The target was a DUF1292 domain-containing protein from Bacillaceae. Its binding site combined helical and loop surfaces, with acidic side chains lying among aliphatic and aromatic ones. The binder was a nanobody (VHH) of 119 residues.

Target sequence: MKNHRYLLKDDFQAEDLAEDLKVQLEVNRFDNYTITPVASRNELIVQVPDAAGDLEDTVDQFMVDYHKGKMLE

Starting nanobody sequence: EVQLVESGGGVVQPGGSLRLSCAASGFTFSFYAMSWVRQAPGKGPEWVSSILPVSGSAMYADSVKGRFTISRDNSKNTLYLQMNSLRPEDTALYYCAKDTGPRGTFDRSSQGTLVTVSS

All structures and outcomes described here are computed predictions that have not been verified by measurement. Residues are numbered sequentially along each chain, without an antibody numbering scheme.

In the starting complex, binder Phe31 rested on target Val27, and binder Leu52 lay against target Asp20, Phe62 and Tyr66. Binder Val54 and Ser55 hydrogen-bonded to Asp20 on a target helix, while binder Ser57 and Met59 met Phe12 in a target loop. From the nanobody's third complementarity-determining region (CDR3), Pro102 and Arg103 reached target Asp65. Each mutant was made from, and compared with, the running best, which was initially this design.

## Mutant 1: S57V

The interface with the target after S57V was predicted to be far more stable. Binder Ser57 had touched only target Phe12, whereas valine also reached target Asp16. Elsewhere, binder Tyr32 gained contact with target Val27. A branched, nonpolar side chain probably covered the phenyl ring better than a small hydroxyl-bearing one. This mutant became the running best.

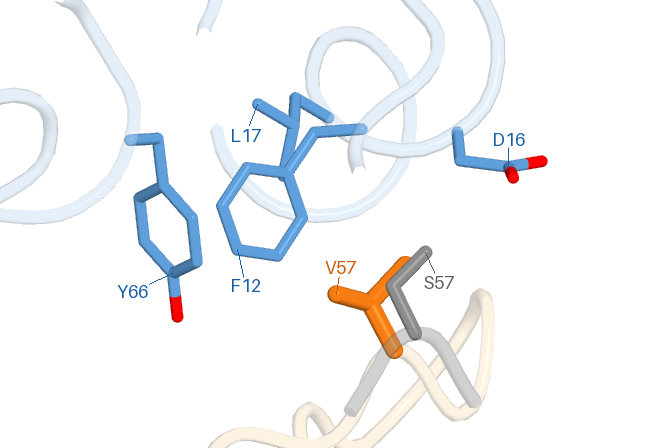
S57V beside target Phe12, Asp16, Leu17 and Tyr66, with the old side chain in gray, the new one in orange and target residues in blue. Throughout, dashed lines are the polar contacts of just the one model drawn; a bond that most other predictions lack is treated as absent in the text.

## Mutant 2: A58G

The A58G replacement reduced predicted affinity for the target and was not kept. Binder Ala58 had only grazed target Phe12, and glycine made no persistent contact. So marginal a contact explains little, although removing the methyl group may also have loosened the backbone between the binder's contact residues 57 and 59.

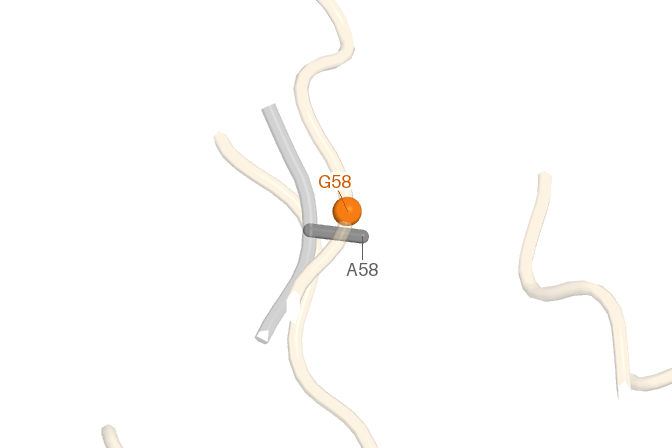
A58G, with no target residue near enough to be drawn.

## Mutant 3: L52K, V57F and P102N

With L52K, V57F and P102N introduced, computed affinity fell sharply, and the mutant was set aside. Binder Leu52 and Val57 had lain against the target's aromatic rings, and binder Pro102 against target Asp65. The new complex could not be modelled reliably. Burying a charge at 52 or crowding 57 could have been costly, but the three effects were inseparable.

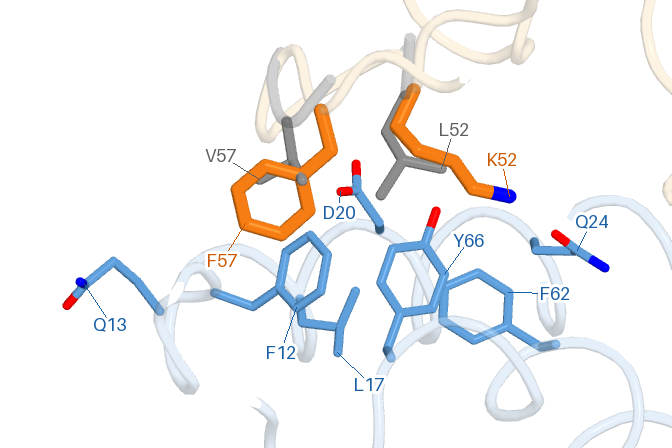
V57F and L52K amid target residues including Phe12, Leu17, Asp20, Phe62 and Tyr66.

## Mutant 4: F31D

After F31D, the modelled interface was much less stable, so phenylalanine stayed. The ring of binder Phe31 had covered target Val27, and with aspartate no dependable binding geometry emerged. A short, charged side chain was probably a poor partner for valine, particularly near an already acidic surface.

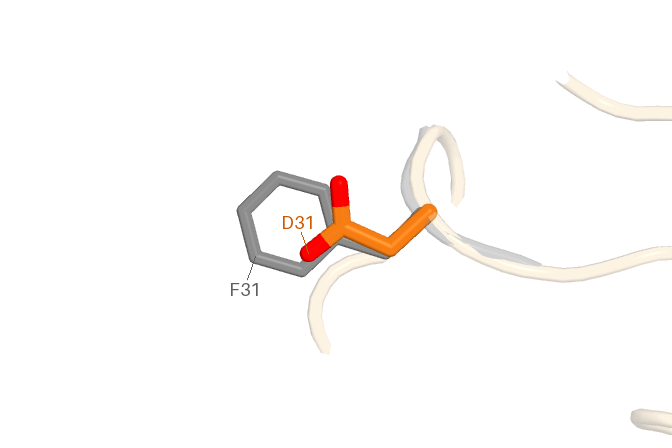
F31D, with the old binder overlaid on the new pose and no target residue within drawing range.

## Mutant 5: A58F

The A58F replacement greatly reduced expected affinity and was discarded. Binder Ala58 had merely brushed target Phe12, and the mutant could not be placed on the target with confidence. Together with the glycine result, this suggested that the position suited a small side chain and could not readily accommodate a ring.

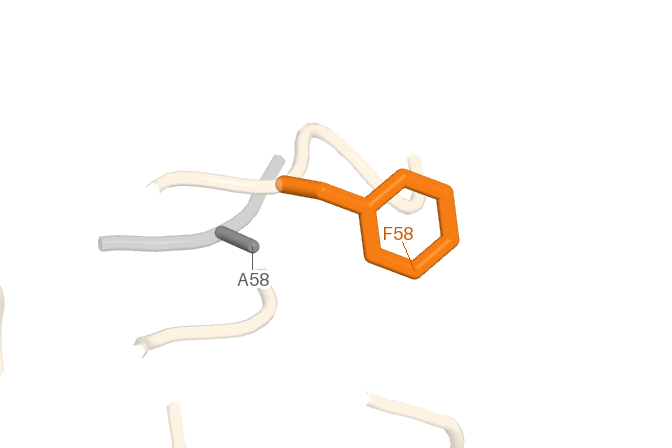
A58F, with no target residue close enough to appear.

## Mutant 6: F31M, S55D and P102L

With F31M, S55D and P102L introduced, predicted affinity dropped steeply, and none was retained. The binder's original residues had contacted target Val27, Asp16 and Asp65, respectively, and binder Ser55 had also hydrogen-bonded to target Asp20. The mutant's contacts were uncertain. Repulsion between the new aspartate and the target's acidic helix was plausible, although either accompanying replacement could have contributed.

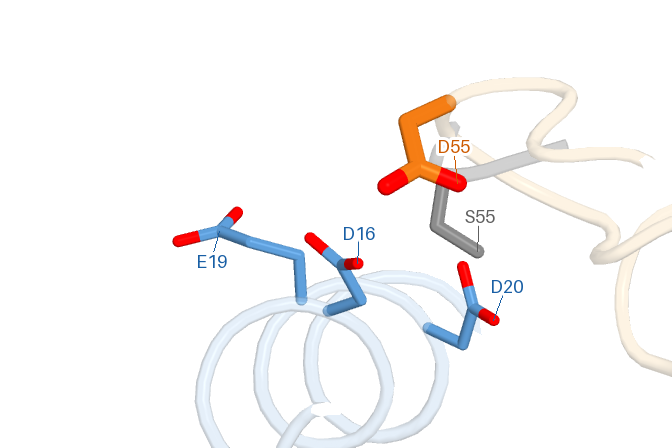
S55D beside target Asp16, Glu19 and Asp20.

## Mutant 7: V57I, R103G and T105D

The interface after V57I, R103G and T105D was predicted to be far less stable, leaving the running best unchanged. No reliable complex was obtained. Glycine removed the side chain through which binder Arg103 had formed a salt bridge with target Asp65. Isoleucine added bulk where the binder met target Phe12, and aspartate added charge at binder position 105, which had lacked a lasting contact. The lost salt bridge was a reasonable, but untested, explanation.

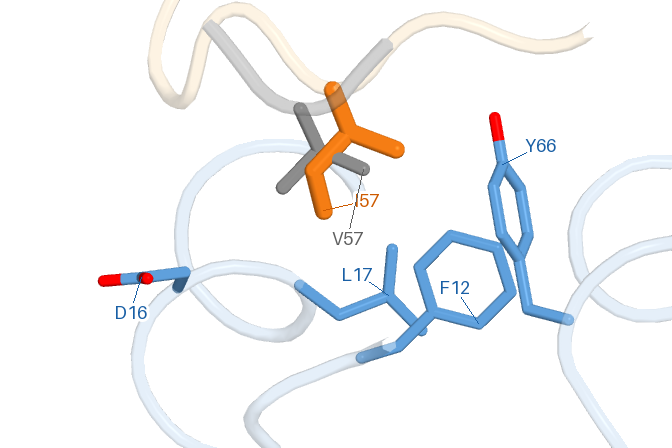
V57I beside target Phe12, Asp16, Leu17 and Tyr66.

## Mutant 8: F31W, M59L and P102K

Together, the F31W, M59L and P102K replacements enhanced predicted affinity. Binder Trp31 still rested on target Val27, and binder Leu59 kept methionine's partners, target Phe12, Asp65 and Tyr66. Binder Lys102 gave up proline's contact with target Asp65 and only skimmed target Gln61. Better nonpolar packing at 31 or 59 was possible, but this mutant alone could not assign the gain. All three replacements passed into the running best.

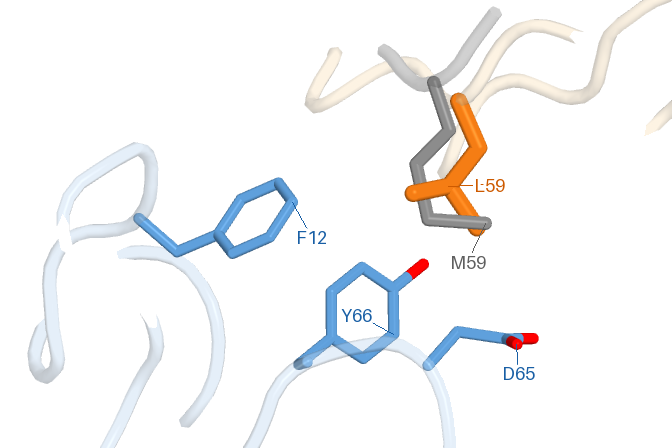
M59L beside target Phe12, Asp65 and Tyr66.

## Mutant 9: L59M

With L59M introduced, the computed affinity of the binder fell markedly, so leucine was retained. This reversal isolated binder position 59 and showed that leucine mattered in this background. Both side chains touched target Phe12, Asp65 and Tyr66, so the contacts alone did not explain the difference. Leucine, being branched and less flexible, may have fitted between the rings with a smaller loss of conformational freedom.

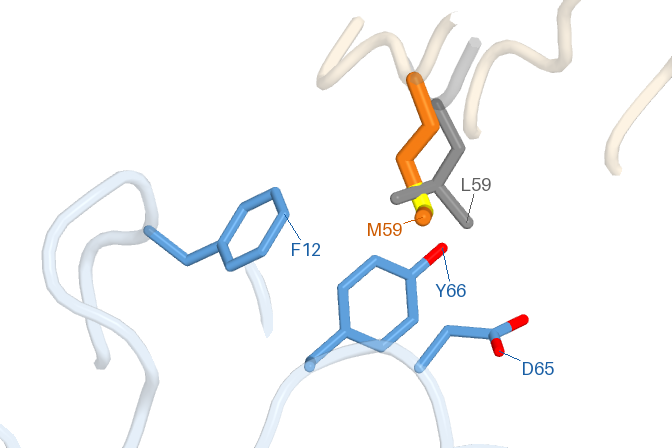
L59M beside target Phe12, Asp65 and Tyr66.

## Mutant 10: Y32H, L52F and S55D

The modelled interface after Y32H, L52F and S55D was much less stable, and the mutant was dropped. Binder Tyr32 had met target Val27, while binder Leu52 and Ser55 had converged on target Asp20. Their successors could not be located with confidence. S55D had now appeared in two unfavorable combinations, consistent with charge repulsion, but a bulkier residue at 52 or a more polar one at 32 might also have been responsible.

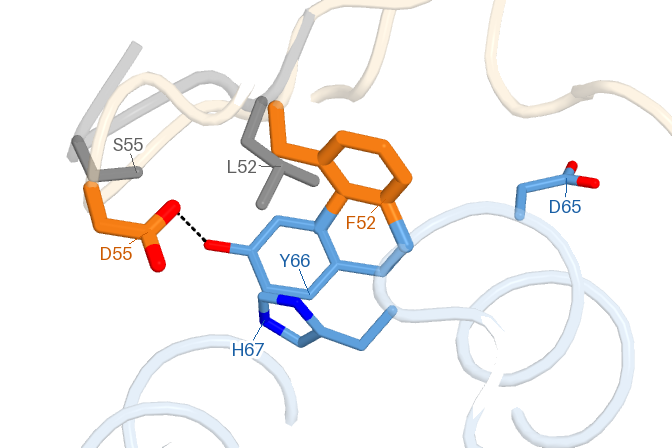
L52F and S55D with target Asp65, Tyr66 and His67, the old binder overlaid on the new pose.

## Mutant 11: K102P

The K102P replacement enhanced expected affinity for the target. Binder Lys102 had scarcely reached target Gln61, whereas the restored proline again lay against target Asp65. Its ring may also have held CDR3 in a suitable shape, and a positive charge near an acidic site was evidently no substitute. The gain in mutant 8 had therefore probably come despite its lysine. This mutant, still carrying Trp31 and Leu59, became the running best.

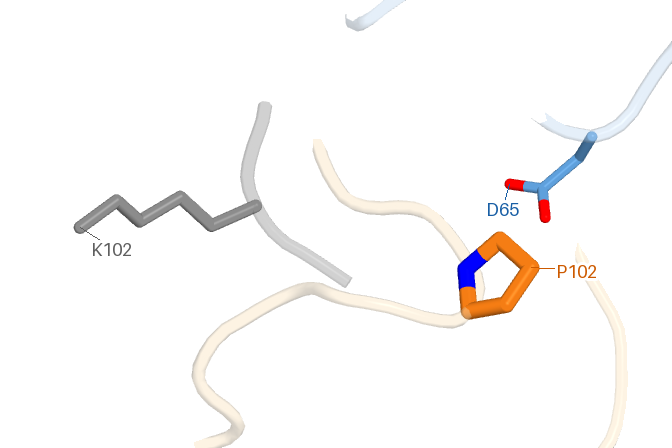
K102P with target Asp65, the old binder overlaid on the new pose.

## Mutant 12: V57K

With V57K introduced, predicted affinity fell steeply, and valine was kept. In the running best, binder Val57 now nestled among target Phe12, Asp16, Leu17 and Tyr66. The lysine mutant yielded no trustworthy arrangement. Despite the nearby aspartate, these surroundings were largely nonpolar and probably could not compensate for stripping water from a charged amino group.

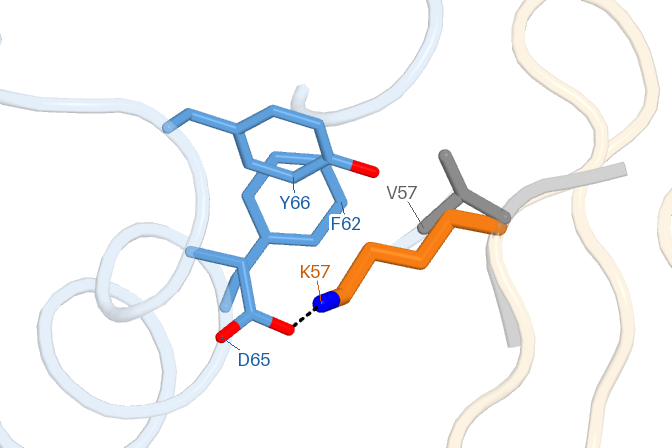
V57K with target Phe62, Asp65 and Tyr66, the old binder overlaid on the new pose.

## Mutant 13: V54L

The interface after V54L was computed to be far less stable, and the replacement was rejected. Binder Val54 had sat against target Glu19, Asp20 and Val23, with a backbone hydrogen bond to that aspartate. With leucine, the binder's placement became uncertain. Because both residues are nonpolar, shape was the likelier cause: the longer side chain may have kept the backbone from approaching the target helix.

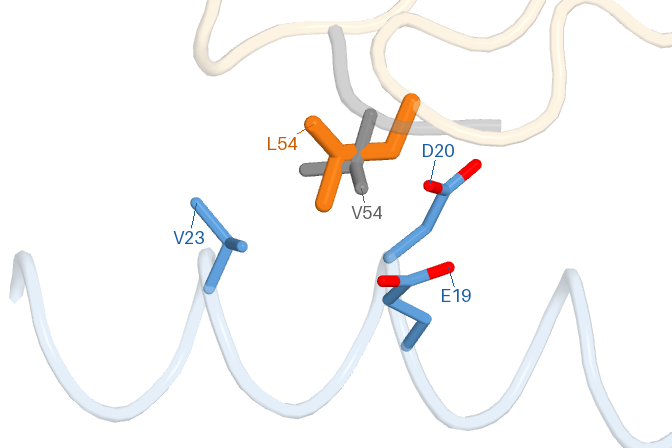
V54L beside target Glu19, Asp20 and Val23.

## Mutant 14: V54H

The V54H replacement strongly reduced predicted affinity and was not carried forward. Histidine could in principle hydrogen-bond to target Glu19 or Asp20, both neighbors of binder Val54, but no convincing complex supported this. As with leucine, the larger side chain probably fitted poorly where compact valine had met the helix.

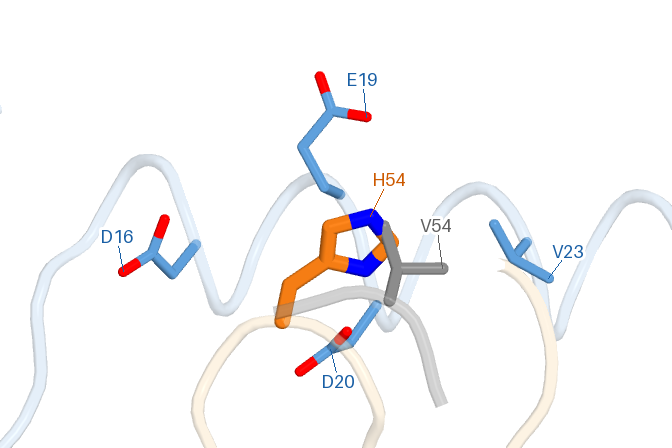
V54H beside target Asp16, Glu19, Asp20 and Val23.

## Mutant 15: P53Y

With P53Y introduced, modelled affinity dropped sharply, so proline remained. Binder Pro53 had made only glancing contact with target Asp20, too little to explain the loss, and the mutant had no well-defined docking position. Proline may have shaped the turn that presented binder Leu52, Val54 and Ser55, or tyrosine may simply have been too large.

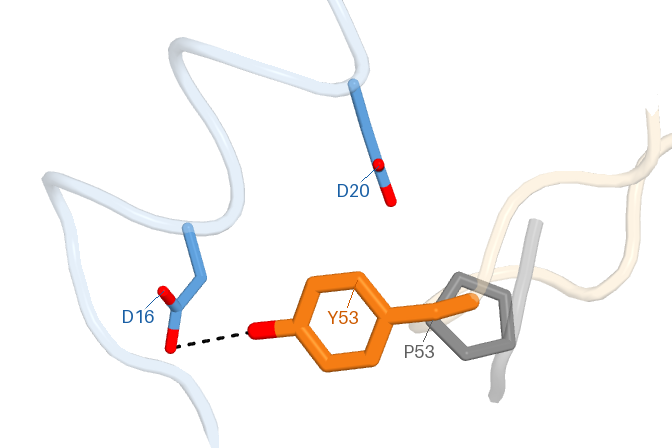
P53Y with target Asp16 and Asp20, the old binder overlaid on the new pose.

## Mutant 16: V54E, L59Y and R103I

After V54E, L59Y and R103I, the interface was expected to be much less stable, and the running best stood. The new contacts could not be established. Glutamate put negative charge where the binder had faced target Glu19 and Asp20, tyrosine enlarged the residue beside target Phe12 and Tyr66, and isoleucine could not form the salt bridge to target Asp65. Any of these might have contributed.

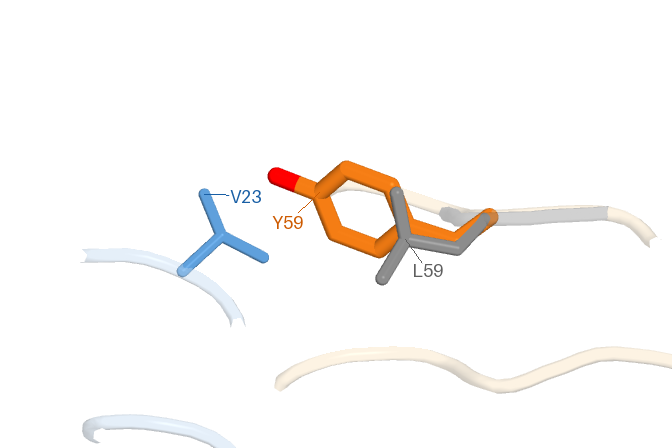
L59Y with target Val23, the old binder overlaid on the new pose.

## Mutant 17: A58F

The A58F replacement, now made alongside binder Trp31 and Leu59, greatly reduced computed affinity and was again discarded. The binder shifted on the target, and its Phe58 found no stable partner in place of alanine's light touch on target Phe12. The ring apparently disturbed the existing fit without adding useful packing.

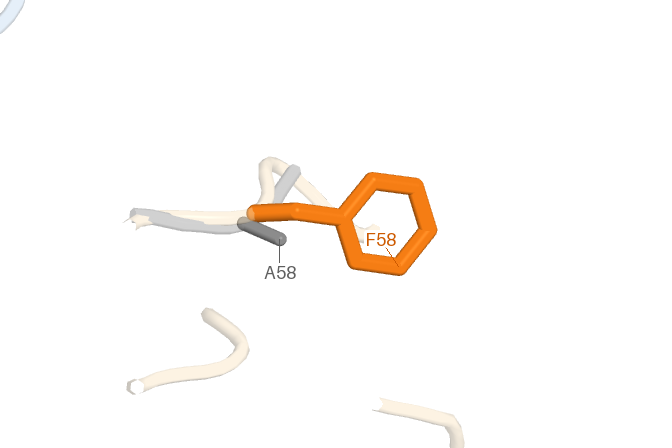
A58F, with the old binder overlaid on the new pose and no target residue near enough to show.

## Mutant 18: P102H

With P102H introduced, predicted affinity fell, and proline was retained. Binder Pro102 had packed against target Asp65, whereas histidine only brushed target Gln61 and Asp65. Binder Arg103 also lost contact with target Val64, as did binder Val57 with target Leu17. These wider changes supported the inference that proline helped to seat the binder as a whole.

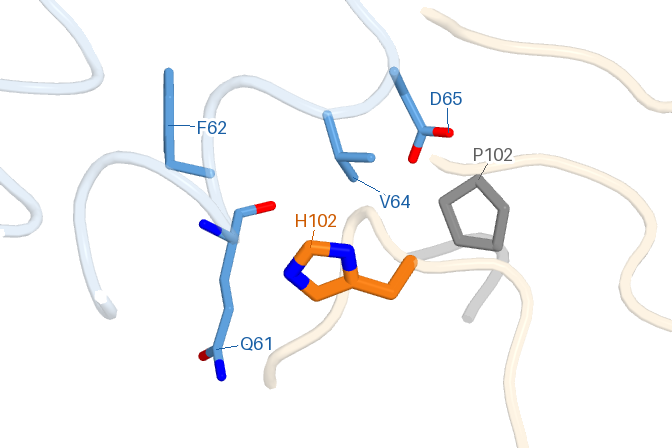
P102H beside target Gln61, Phe62, Val64 and Asp65.

## Mutant 19: S55T

The interface after S55T was predicted to be far less stable, so serine stayed. Binder Ser55 had lain against target Asp16 and engaged target Asp20 through backbone and side-chain hydrogen bonds. Threonine preserved the hydroxyl group, yet gave no reliable bound structure. Its extra methyl group may have crowded the helix or turned the hydroxyl away from its partner.

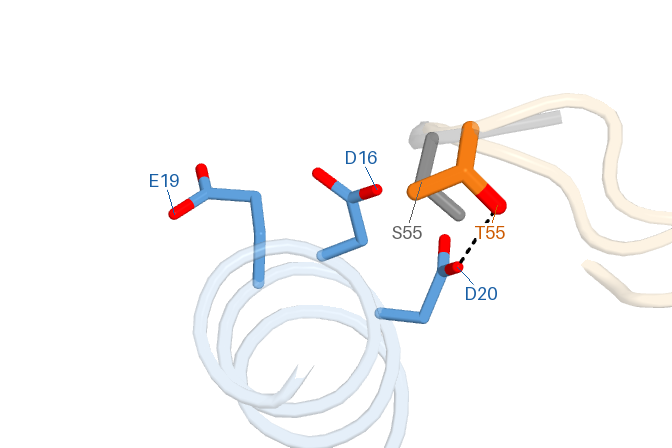
S55T beside target Asp16, Glu19 and Asp20.

## The final design and the target's preferences

The best design overall was mutant 11, which differed from the start by F31W, S57V and M59L. It was predicted to bind far more strongly than the starting nanobody, and its interface was modelled with confidence.

Final nanobody sequence: EVQLVESGGGVVQPGGSLRLSCAASGFTFSWYAMSWVRQAPGKGPEWVSSILPVSGVALYADSVKGRFTISRDNSKNTLYLQMNSLRPEDTALYYCAKDTGPRGTFDRSSQGTLVTVSS

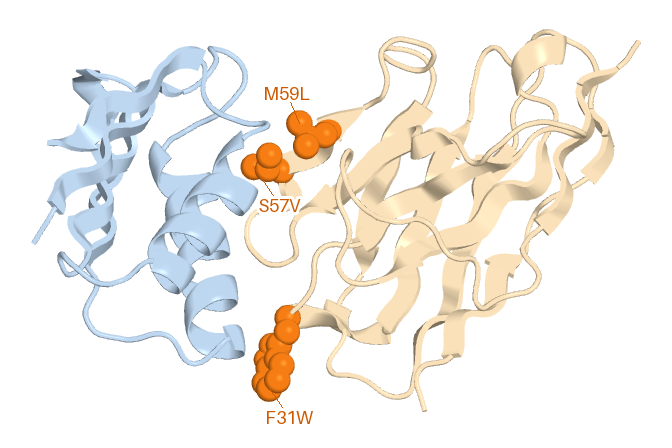
The whole final complex, with the target in pale blue, the binder in pale orange and the side chains that differ from the start as orange spheres.

The predictions favored a closely fitted surface built mainly from binder residues 52 to 59. Aliphatic side chains at Leu52, Val57 and Leu59 covered the aromatic patch formed by target Phe12, Phe62 and Tyr66, with single replacements supporting valine at 57 and leucine at 59. Compact Val54 and small, polar Ser55 held the binder against the target helix at Asp20, while binder Pro53 and Ala58 were preferred despite making little contact.

Around this core, the favored binder placed aromatic residues at 31 and 32 against target Val27, although an advantage of tryptophan over phenylalanine at 31 was never isolated. It met target Asp65 with proline at 102 and a salt-bridging arginine at 103, the latter altered only in combinations.

The predictions argued against extra bulk at binder positions 53, 54, 55 and 58, even a single methyl group at 55. They also disfavored glycine at 58, methionine at 59, and lysine or histidine at 102. Charged residues fared poorly where the binder faced nonpolar surface, as at 31 and 57. Despite its acidity, this site appeared chiefly to reward snug nonpolar packing, supported by well-placed polar contacts to target Asp20 and Asp65.